A histidine on one helix of the target, a Rap1a immunity protein domain-containing protein from Rhizobium, marks the site where two heavy-chain loops of an antibody Fv meet. All structures and binding outcomes here are computed, and none has been checked by experiment.

Target sequence: MKLTILAAAAALFATGANAMMAQDLAGNCKSSITLAGNYVMGFMEKWRWDEVVFDSVVKMGMKDEQLFNIARESIVGKFCIPKGANVAHAIVIGCDWVTTHPEKGTWPAERSLMAAYNAAWPCDGS

Starting Fv: VH: QVQLQQSGPRLVRPSQTLSLTCAISGDSVNNVFSKWSWIRQSPSRGLEWLGRTAYYGTWRNDYAVSVKSRITVNPDTSRNQFTLQLNSVTPEDTALYYCARTNLANIALGGALDYWGQGTLVTVSS VL: QSALTQPASVSGSPGQSITISCTGTSSDVGRLNVLSWYQQHPDKAPKVLLYEVSKRLSGVSSRFSGSKSGNTASLTISGLQAEDQADYHCSSVTSNSPVVFGGGTKLTVL

Structure prediction before any mutation:
Amino acid sequence: MKLTILAAAAALFATGANAMMAQDLAGNCKSSITLAGNYVMGFMEKWRWDEVVFDSVVKMGMKDEQLFNIARESIVGKFCIPKGANVAHAIVIGCDWVTTHPEKGTWPAERSLMAAYNAAWPCDGS
Amino acid sequence: QVQLQQSGPRLVRPSQTLSLTCAISGDSVNNVFSKWSWIRQSPSRGLEWLGRTAYYGTWRNDYAVSVKSRITVNPDTSRNQFTLQLNSVTPEDTALYYCARTNLANIALGGALDYWGQGTLVTVSS
Amino acid sequence: QSALTQPASVSGSPGQSITISCTGTSSDVGRLNVLSWYQQHPDKAPKVLLYEVSKRLSGVSSRFSGSKSGNTASLTISGLQAEDQADYHCSSVTSNSPVVFGGGTKLTVL
Repeated sequence: MKLTILAAAAALFATGANAMMAQDLAGNCKSSITLAGNYVMGFMEKWRWDEVVFDSVVKMGMKDEQLFNIARESIVGKFCIPKGANVAHAIVIGCDWVTTHPEKGTWPAERSLMAAYNAAWPCDGS
Repeated sequence: QVQLQQSGPRLVRPSQTLSLTCAISGDSVNNVFSKWSWIRQSPSRGLEWLGRTAYYGTWRNDYAVSVKSRITVNPDTSRNQFTLQLNSVTPEDTALYYCARTNLANIALGGALDYWGQGTLVTVSS
Repeated sequence: QSALTQPASVSGSPGQSITISCTGTSSDVGRLNVLSWYQQHPDKAPKVLLYEVSKRLSGVSSRFSGSKSGNTASLTISGLQAEDQADYHCSSVTSNSPVVFGGGTKLTVL
């Protein structure tokens, strides 16, 4: 029991220590769109939950503090998903960005996805 | 098979607007895997990418810095075409204009332009 | 000006091999594998030959090959034939543009 739990925890930490970089995502985009798509869908599910959390905090009466706004933009970004967008758009936008920005290959893949969606789906007059 | 058919006037006076149309067959202008570009070619400047449009759940355009104050690229889903408008033209805008497609279904193409229109020689002269 | 530098002209005799260079920087050639090569015959639109530095589009002869060393990409044409006489363009991306072309190279078959 204890050794199995420690082995599982070590595997989880080892997996986390090898968190995906933008260049790894770009490689998956070229060789395995299923792996790239799974990462993108996971990012979008986490993003959706984070947006719900931040919206709830605003509704609880947190006013426009500069620190709160900086934190929100860092976690949920500056993009607005248009009504016509679907998961295929998210995958293509993310893959196109990471494969055309190799100078950012050592960025965390989630940072690159944030940059991709901020550029593709700006709020206000999209 | 994808085909791009260009149309538009071949002579434009300085200060007027150059307007060209690219009709698409064998693909849809709002295909998630396609971006639609305008390129021009002159002896003095070679091939010059001007701008593009793509459907990311909403329409997004990218323009070359050299022309971004004067250019608009407009998609038209009902006619399955896209247009170039270049305002305030000068004799320096005299060139052979092409429309072309980027196919993102094979992401390894990395922005390669796989289908081109036939070209339209546009002369800007008083 | 063009971010990618190509020789203005290259010539060769039938049956020989020739190489056309495309030189940029580490950010648009050296570290980037999205470089493409186009062939353009007179009065025709460009046609993509190679993508991702060295991969041939379906239907392109194996006489066309691509490579990269440092910040220079190269298109090599072996077994030169008269119909290879054309203009050749490289293309990549830069931080300021999702599409940039080299200045072009005129190949003359003697």

Numbering is sequential along each chain, with no antibody scheme applied. At the start, heavy-chain Val32 and Tyr55 rest against target His89, and heavy-chain Val32 and Phe33 against target Val92. Heavy-chain Lys35 forms a salt bridge with target Asp96. Each step is compared with the parent sequence, the best design up to that point.

## Step 1: heavy-chain Leu104

With heavy-chain p.Leu104Glu in place, the Fv is predicted to bind far worse. The CDR-H3 leucine lightly brushes target Val92 and Asp96, while the glutamate variant cannot be placed reliably on the target. A carboxylate so near Asp96 probably meets charge repulsion. Leucine stays.

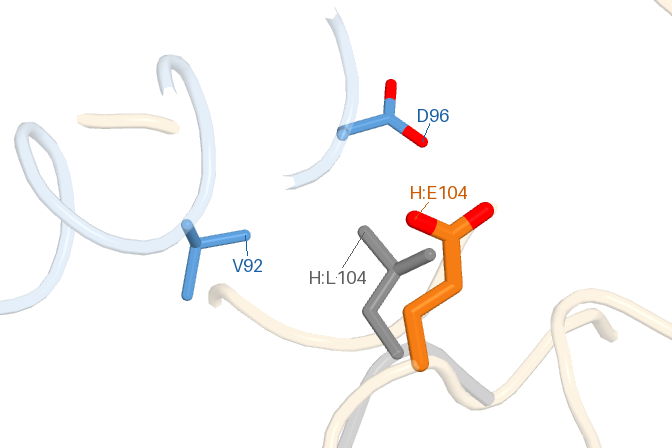
Heavy-chain p.Leu104Glu is laid onto the parent pose, with the old side chain gray, the new one orange, and target Val92 and Asp96 blue. The close-ups each come from a single predicted structure, whose polar contacts are dashed; only those that persist from model to model count as bonds in the text.

## Step 2: light-chain Val34

The light-chain p.Val34Leu variant has higher predicted affinity than the parent sequence. In CDR-L1, valine only grazes target Thr99, whereas leucine settles against Thr100 and Pro102, likely through its longer nonpolar reach. Light-chain Leu32 gives up its own contact with that proline, and light-chain Arg31 gains a salt bridge to target Glu103. The mutation is carried forward.

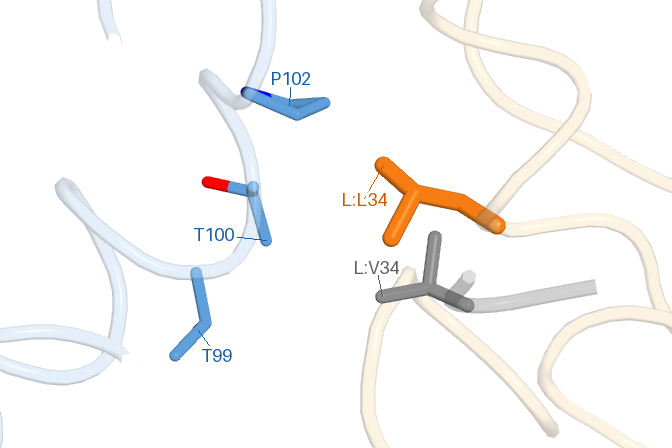
Light-chain p.Val34Leu is shown with target Thr99, Thr100 and Pro102.

## Step 3: light-chain Glu52

Due to light-chain p.Glu52Phe, the modelled interaction is severely undermined. The CDR-L2 glutamate forms a salt bridge with target Lys30. Phenylalanine lies against that lysine but cannot pair with its charge, and a new contact between heavy-chain Ile107 and target Cys95 apparently fails to compensate. Glutamate stays.

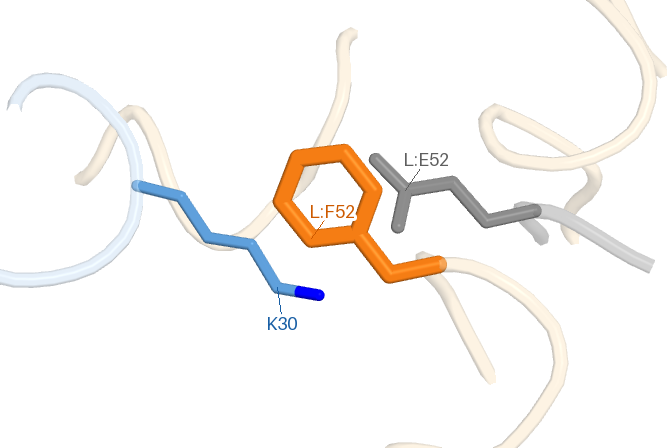
Light-chain p.Glu52Phe is shown with target Lys30.

## Step 4: heavy-chain Arg60

The Fv is altered by heavy-chain p.Arg60Val, and its predicted grip loosens sharply. The CDR-H2 arginine lies along target Ala120 and Pro122; with valine, no dependable binding arrangement emerges. Lost length, lost positive charge or both may be responsible. The parent sequence stands.

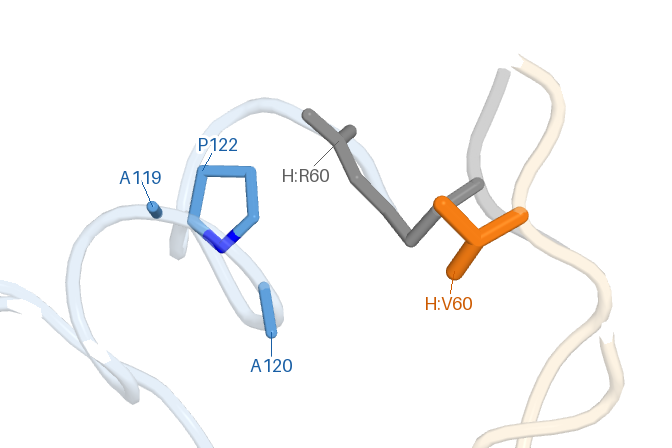
Heavy-chain p.Arg60Val is shown with target Ala119, Ala120 and Pro122.

## Step 5: light-chain Gly30

The sequence containing light-chain p.Gly30Glu is predicted to bind more tightly. Glycine in CDR-L1 scarcely reaches target Pro102, while glutamate rests against both Pro102 and Glu103. Since the two glutamates share a charge, added contact surface is a likelier explanation than electrostatics. This variant becomes the parent sequence.

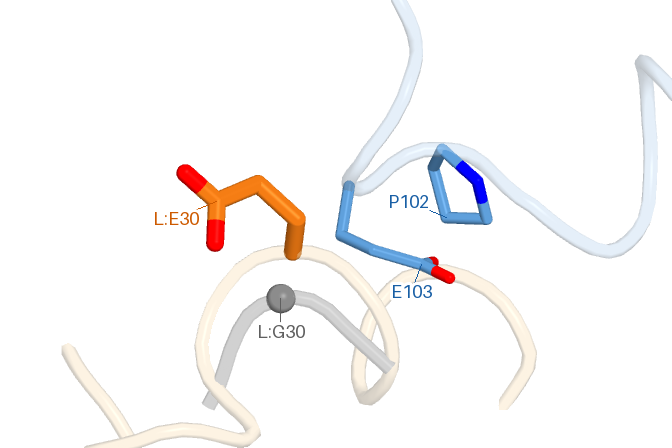
Light-chain p.Gly30Glu is shown with target Pro102 and Glu103.

## Step 6: heavy-chain Gly57

With heavy-chain p.Gly57Thr in place, the Fv is expected to bind much worse. The CDR-H2 glycine skims target Pro82, Gly84, Ala85 and His89. Threonine presses against Ala85 and His89, and heavy-chain Tyr56 gains a hydrogen bond to target Asp96. Despite these contacts, a branched side chain may crowd the space or strain the loop. Glycine stays.

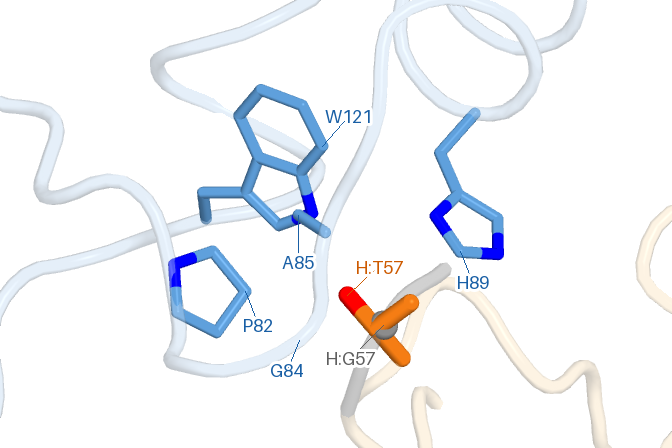
Heavy-chain p.Gly57Thr is shown with target Pro82, Gly84, Ala85 and His89.

## Step 7: light-chain Val93

The light-chain p.Val93Leu variant roughly matches the parent sequence in computed affinity. In CDR-L3, leucine turns a glancing contact with target Thr100 into a fuller one, which seems to be worth little. The mutation is not kept.

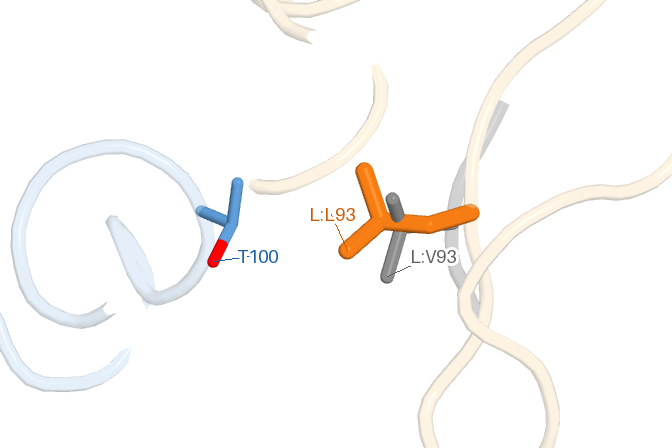
Light-chain p.Val93Leu is shown with target Thr100.

## Step 8: light-chain Leu34

Due to light-chain p.Leu34Tyr, the predicted interaction is weakened. Tyrosine keeps leucine's contact with target Pro102 but trades Thr100 for Lys30 and Thr99, and heavy-chain Arg60 loses its hold on target Ala120. Leucine, which stays, appears to fit better than either the smaller valine or this large aromatic ring.

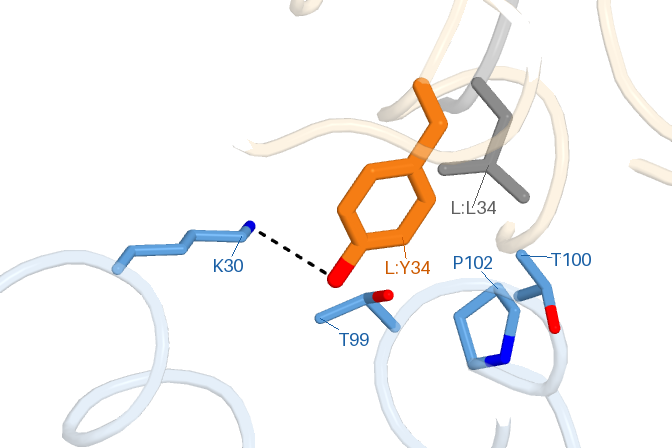
Light-chain p.Leu34Tyr is shown with target Lys30, Thr99, Thr100 and Pro102.

## Step 9: heavy-chain Tyr56

The Fv is altered by heavy-chain p.Tyr56Thr, and its modelled grip loosens. The CDR-H2 tyrosine sits against target Ile93 and Ala120 and makes a backbone hydrogen bond to target Trp121. Threonine preserves the bond and the Ile93 contact but loses Ala120, suggesting that the ring's reach matters. Tyrosine stays.

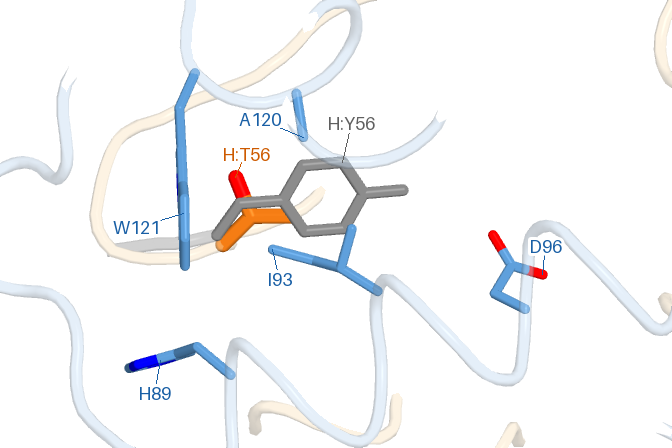
Heavy-chain p.Tyr56Thr is shown with target Ile93, Ala120 and Trp121.

## Step 10: heavy-chain Gly57

The sequence containing heavy-chain p.Gly57Ala is predicted to bind more loosely. Like threonine, alanine bears on target Ala85 and His89, which glycine only skims, and the hydrogen bond from heavy-chain Tyr56 to target Asp96 appears again. Even a methyl group seems too much here, though the penalty is smaller. Glycine stays.

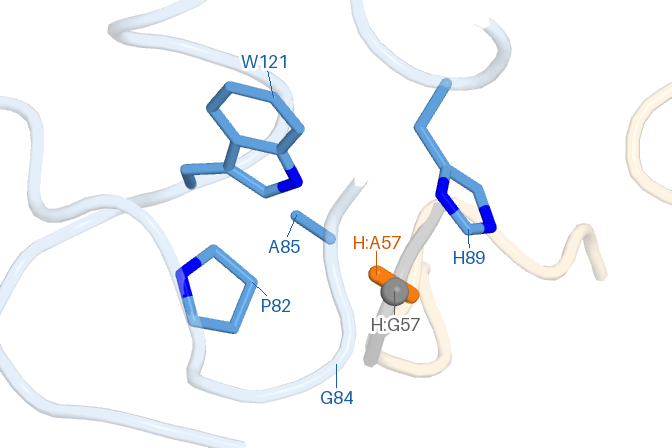
Heavy-chain p.Gly57Ala is shown with target Pro82, Gly84, Ala85 and His89.

## Step 11: heavy-chain Tyr56

With heavy-chain p.Tyr56Trp in place, the Fv is predicted to bind far worse. Tyrosine's fit against target Ile93 and Ala120 gives way to a complex too uncertain to interpret. The double ring may be too bulky where threonine seems too short, and the parent sequence stands.

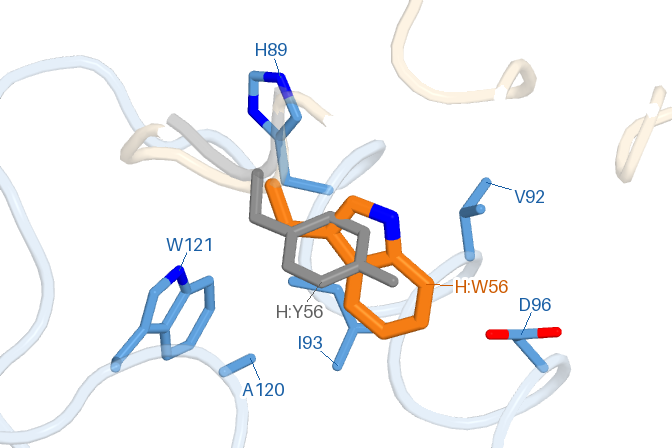
Heavy-chain p.Tyr56Trp is laid onto the parent pose near target His89, Ile93, Ala120 and Trp121.

## Step 12: heavy-chain Arg60

The heavy-chain p.Arg60Lys variant has about the same predicted affinity as the parent sequence. Lysine merely brushes target Ala119 and Ala120, without arginine's close fit to Ala120 and Pro122. Set beside valine, this suggests that a long, positive side chain matters more than those particular contacts. Arginine stays.

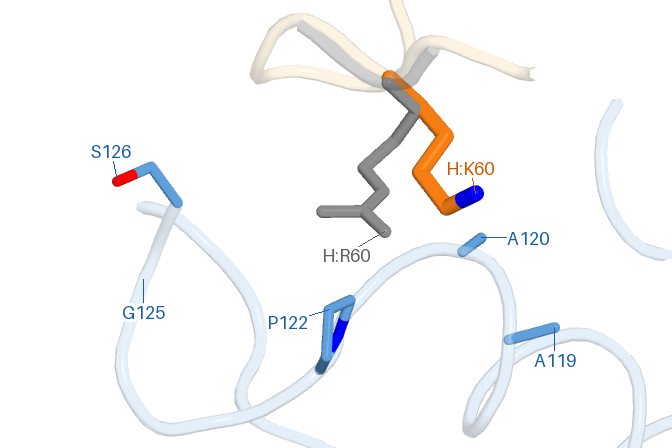
Heavy-chain p.Arg60Lys is shown with target Ala119, Ala120, Pro122 and Ser126.

## Step 13: light-chain Val93

Under light-chain p.Val93Ser, the modelled interaction is essentially undisturbed. Serine, like valine, makes only faint contact with target Thr100, so a small polar group probably sacrifices little. The parent sequence is unchanged.

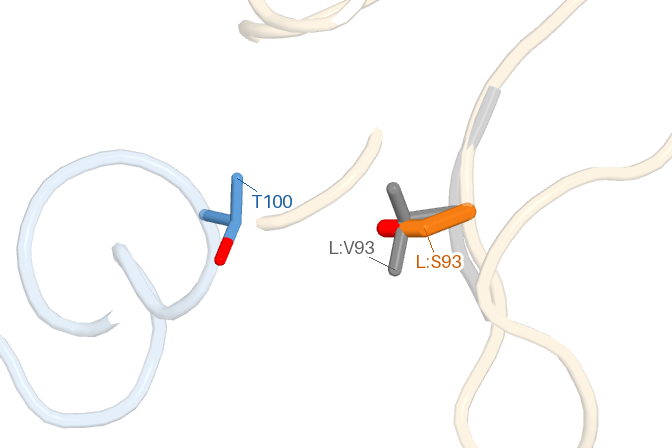
Light-chain p.Val93Ser is shown with target Thr100.

## Step 14: light-chain Val93

The Fv is altered by light-chain p.Val93Met, and its predicted grip remains much as it was. Methionine meets target Thr100 more fully than valine does, but as with leucine, no clear benefit follows. The position looks peripheral, and valine stays.

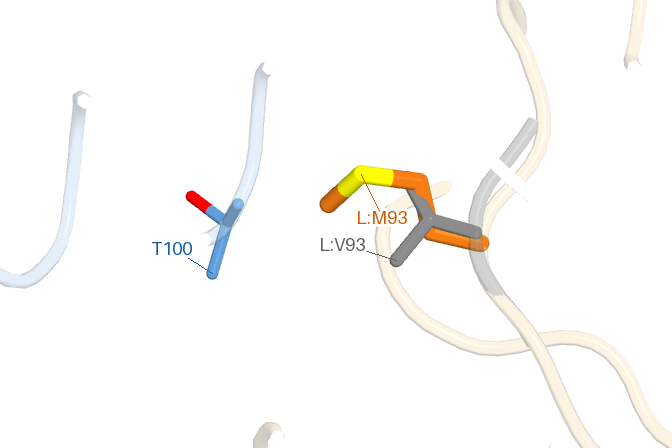
Light-chain p.Val93Met is shown with target Thr100.

## Step 15: heavy-chain Gly57

The sequence containing heavy-chain p.Gly57Asn is predicted to bind far more loosely. Glycine fits beside target Ala85 and His89, but the asparagine variant yields no trustworthy complex. Asparagine often tolerates glycine-like backbone angles, so this result, together with threonine and alanine, hints at a lack of room. Glycine stays.

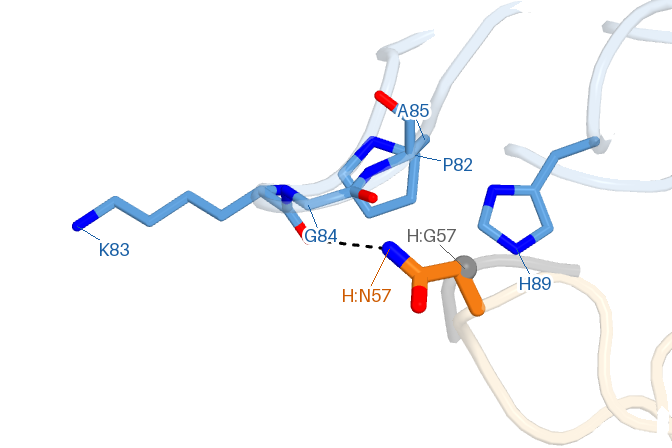
Heavy-chain p.Gly57Asn is shown with target Pro82, Gly84, Ala85 and His89.

## Step 16: heavy-chain Thr58

With heavy-chain p.Thr58Ile in place, the Fv is expected to bind better. Both side chains lean on target Pro82 from CDR-H2, so the contacts alone do not explain the gain. A fully nonpolar side chain plausibly suits the proline ring better. The mutation is carried forward.

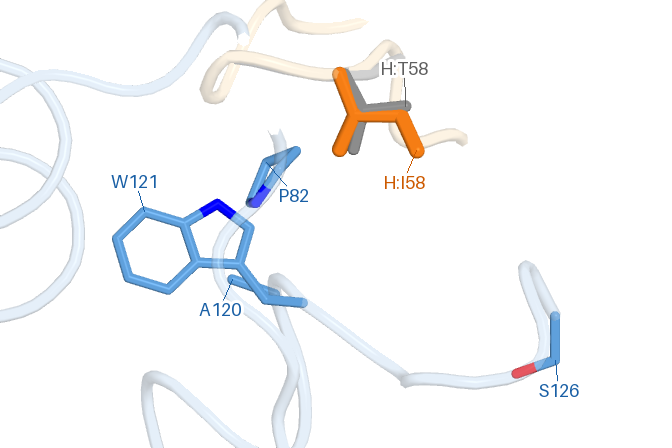
Heavy-chain p.Thr58Ile is shown with target Pro82, Ala120, Trp121 and Ser126.

## The resulting Fv

The best design combines light-chain p.Val34Leu and p.Gly30Glu with heavy-chain p.Thr58Ile. Its interface is modelled with confidence, and it is predicted to bind far better than the starting Fv.

Final Fv: VH: QVQLQQSGPRLVRPSQTLSLTCAISGDSVNNVFSKWSWIRQSPSRGLEWLGRTAYYGIWRNDYAVSVKSRITVNPDTSRNQFTLQLNSVTPEDTALYYCARTNLANIALGGALDYWGQGTLVTVSS VL: QSALTQPASVSGSPGQSITISCTGTSSDVERLNLLSWYQQHPDKAPKVLLYEVSKRLSGVSSRFSGSKSGNTASLTISGLQAEDQADYHCSSVTSNSPVVFGGGTKLTVL

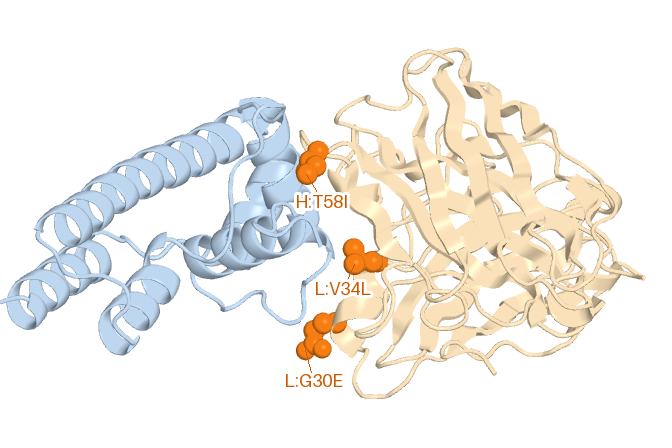
The whole complex shows the target in pale blue and the Fv in pale orange, with side chains that differ from the start as orange spheres.

## What the predictions favor

On the heavy chain, the predictions favor a closely fitted CDR-H2: tyrosine at 56 spanning target Ile93 and Ala120, glycine at 57 beside target His89, nonpolar isoleucine at 58 on target Pro82, and arginine or lysine at 60. Heavy-chain Leu104 is preferred to an acid next to target Asp96. Heavy-chain Val32, Phe33, Lys35 and Tyr55 retain their starting contacts in the final design, though no step tests them.

On the light chain, they favor Glu52 paired with target Lys30, a medium-sized aliphatic residue at 34 against target Thr100 and Pro102, and glutamate over glycine at 30. Position 93 accepts valine, leucine, serine and methionine about equally.

The changes to avoid are adding a side chain at heavy-chain 57, shrinking or enlarging heavy-chain Tyr56, placing a short neutral residue at heavy-chain 60 or an acid at heavy-chain 104, and putting an aromatic ring at light-chain 34 or 52.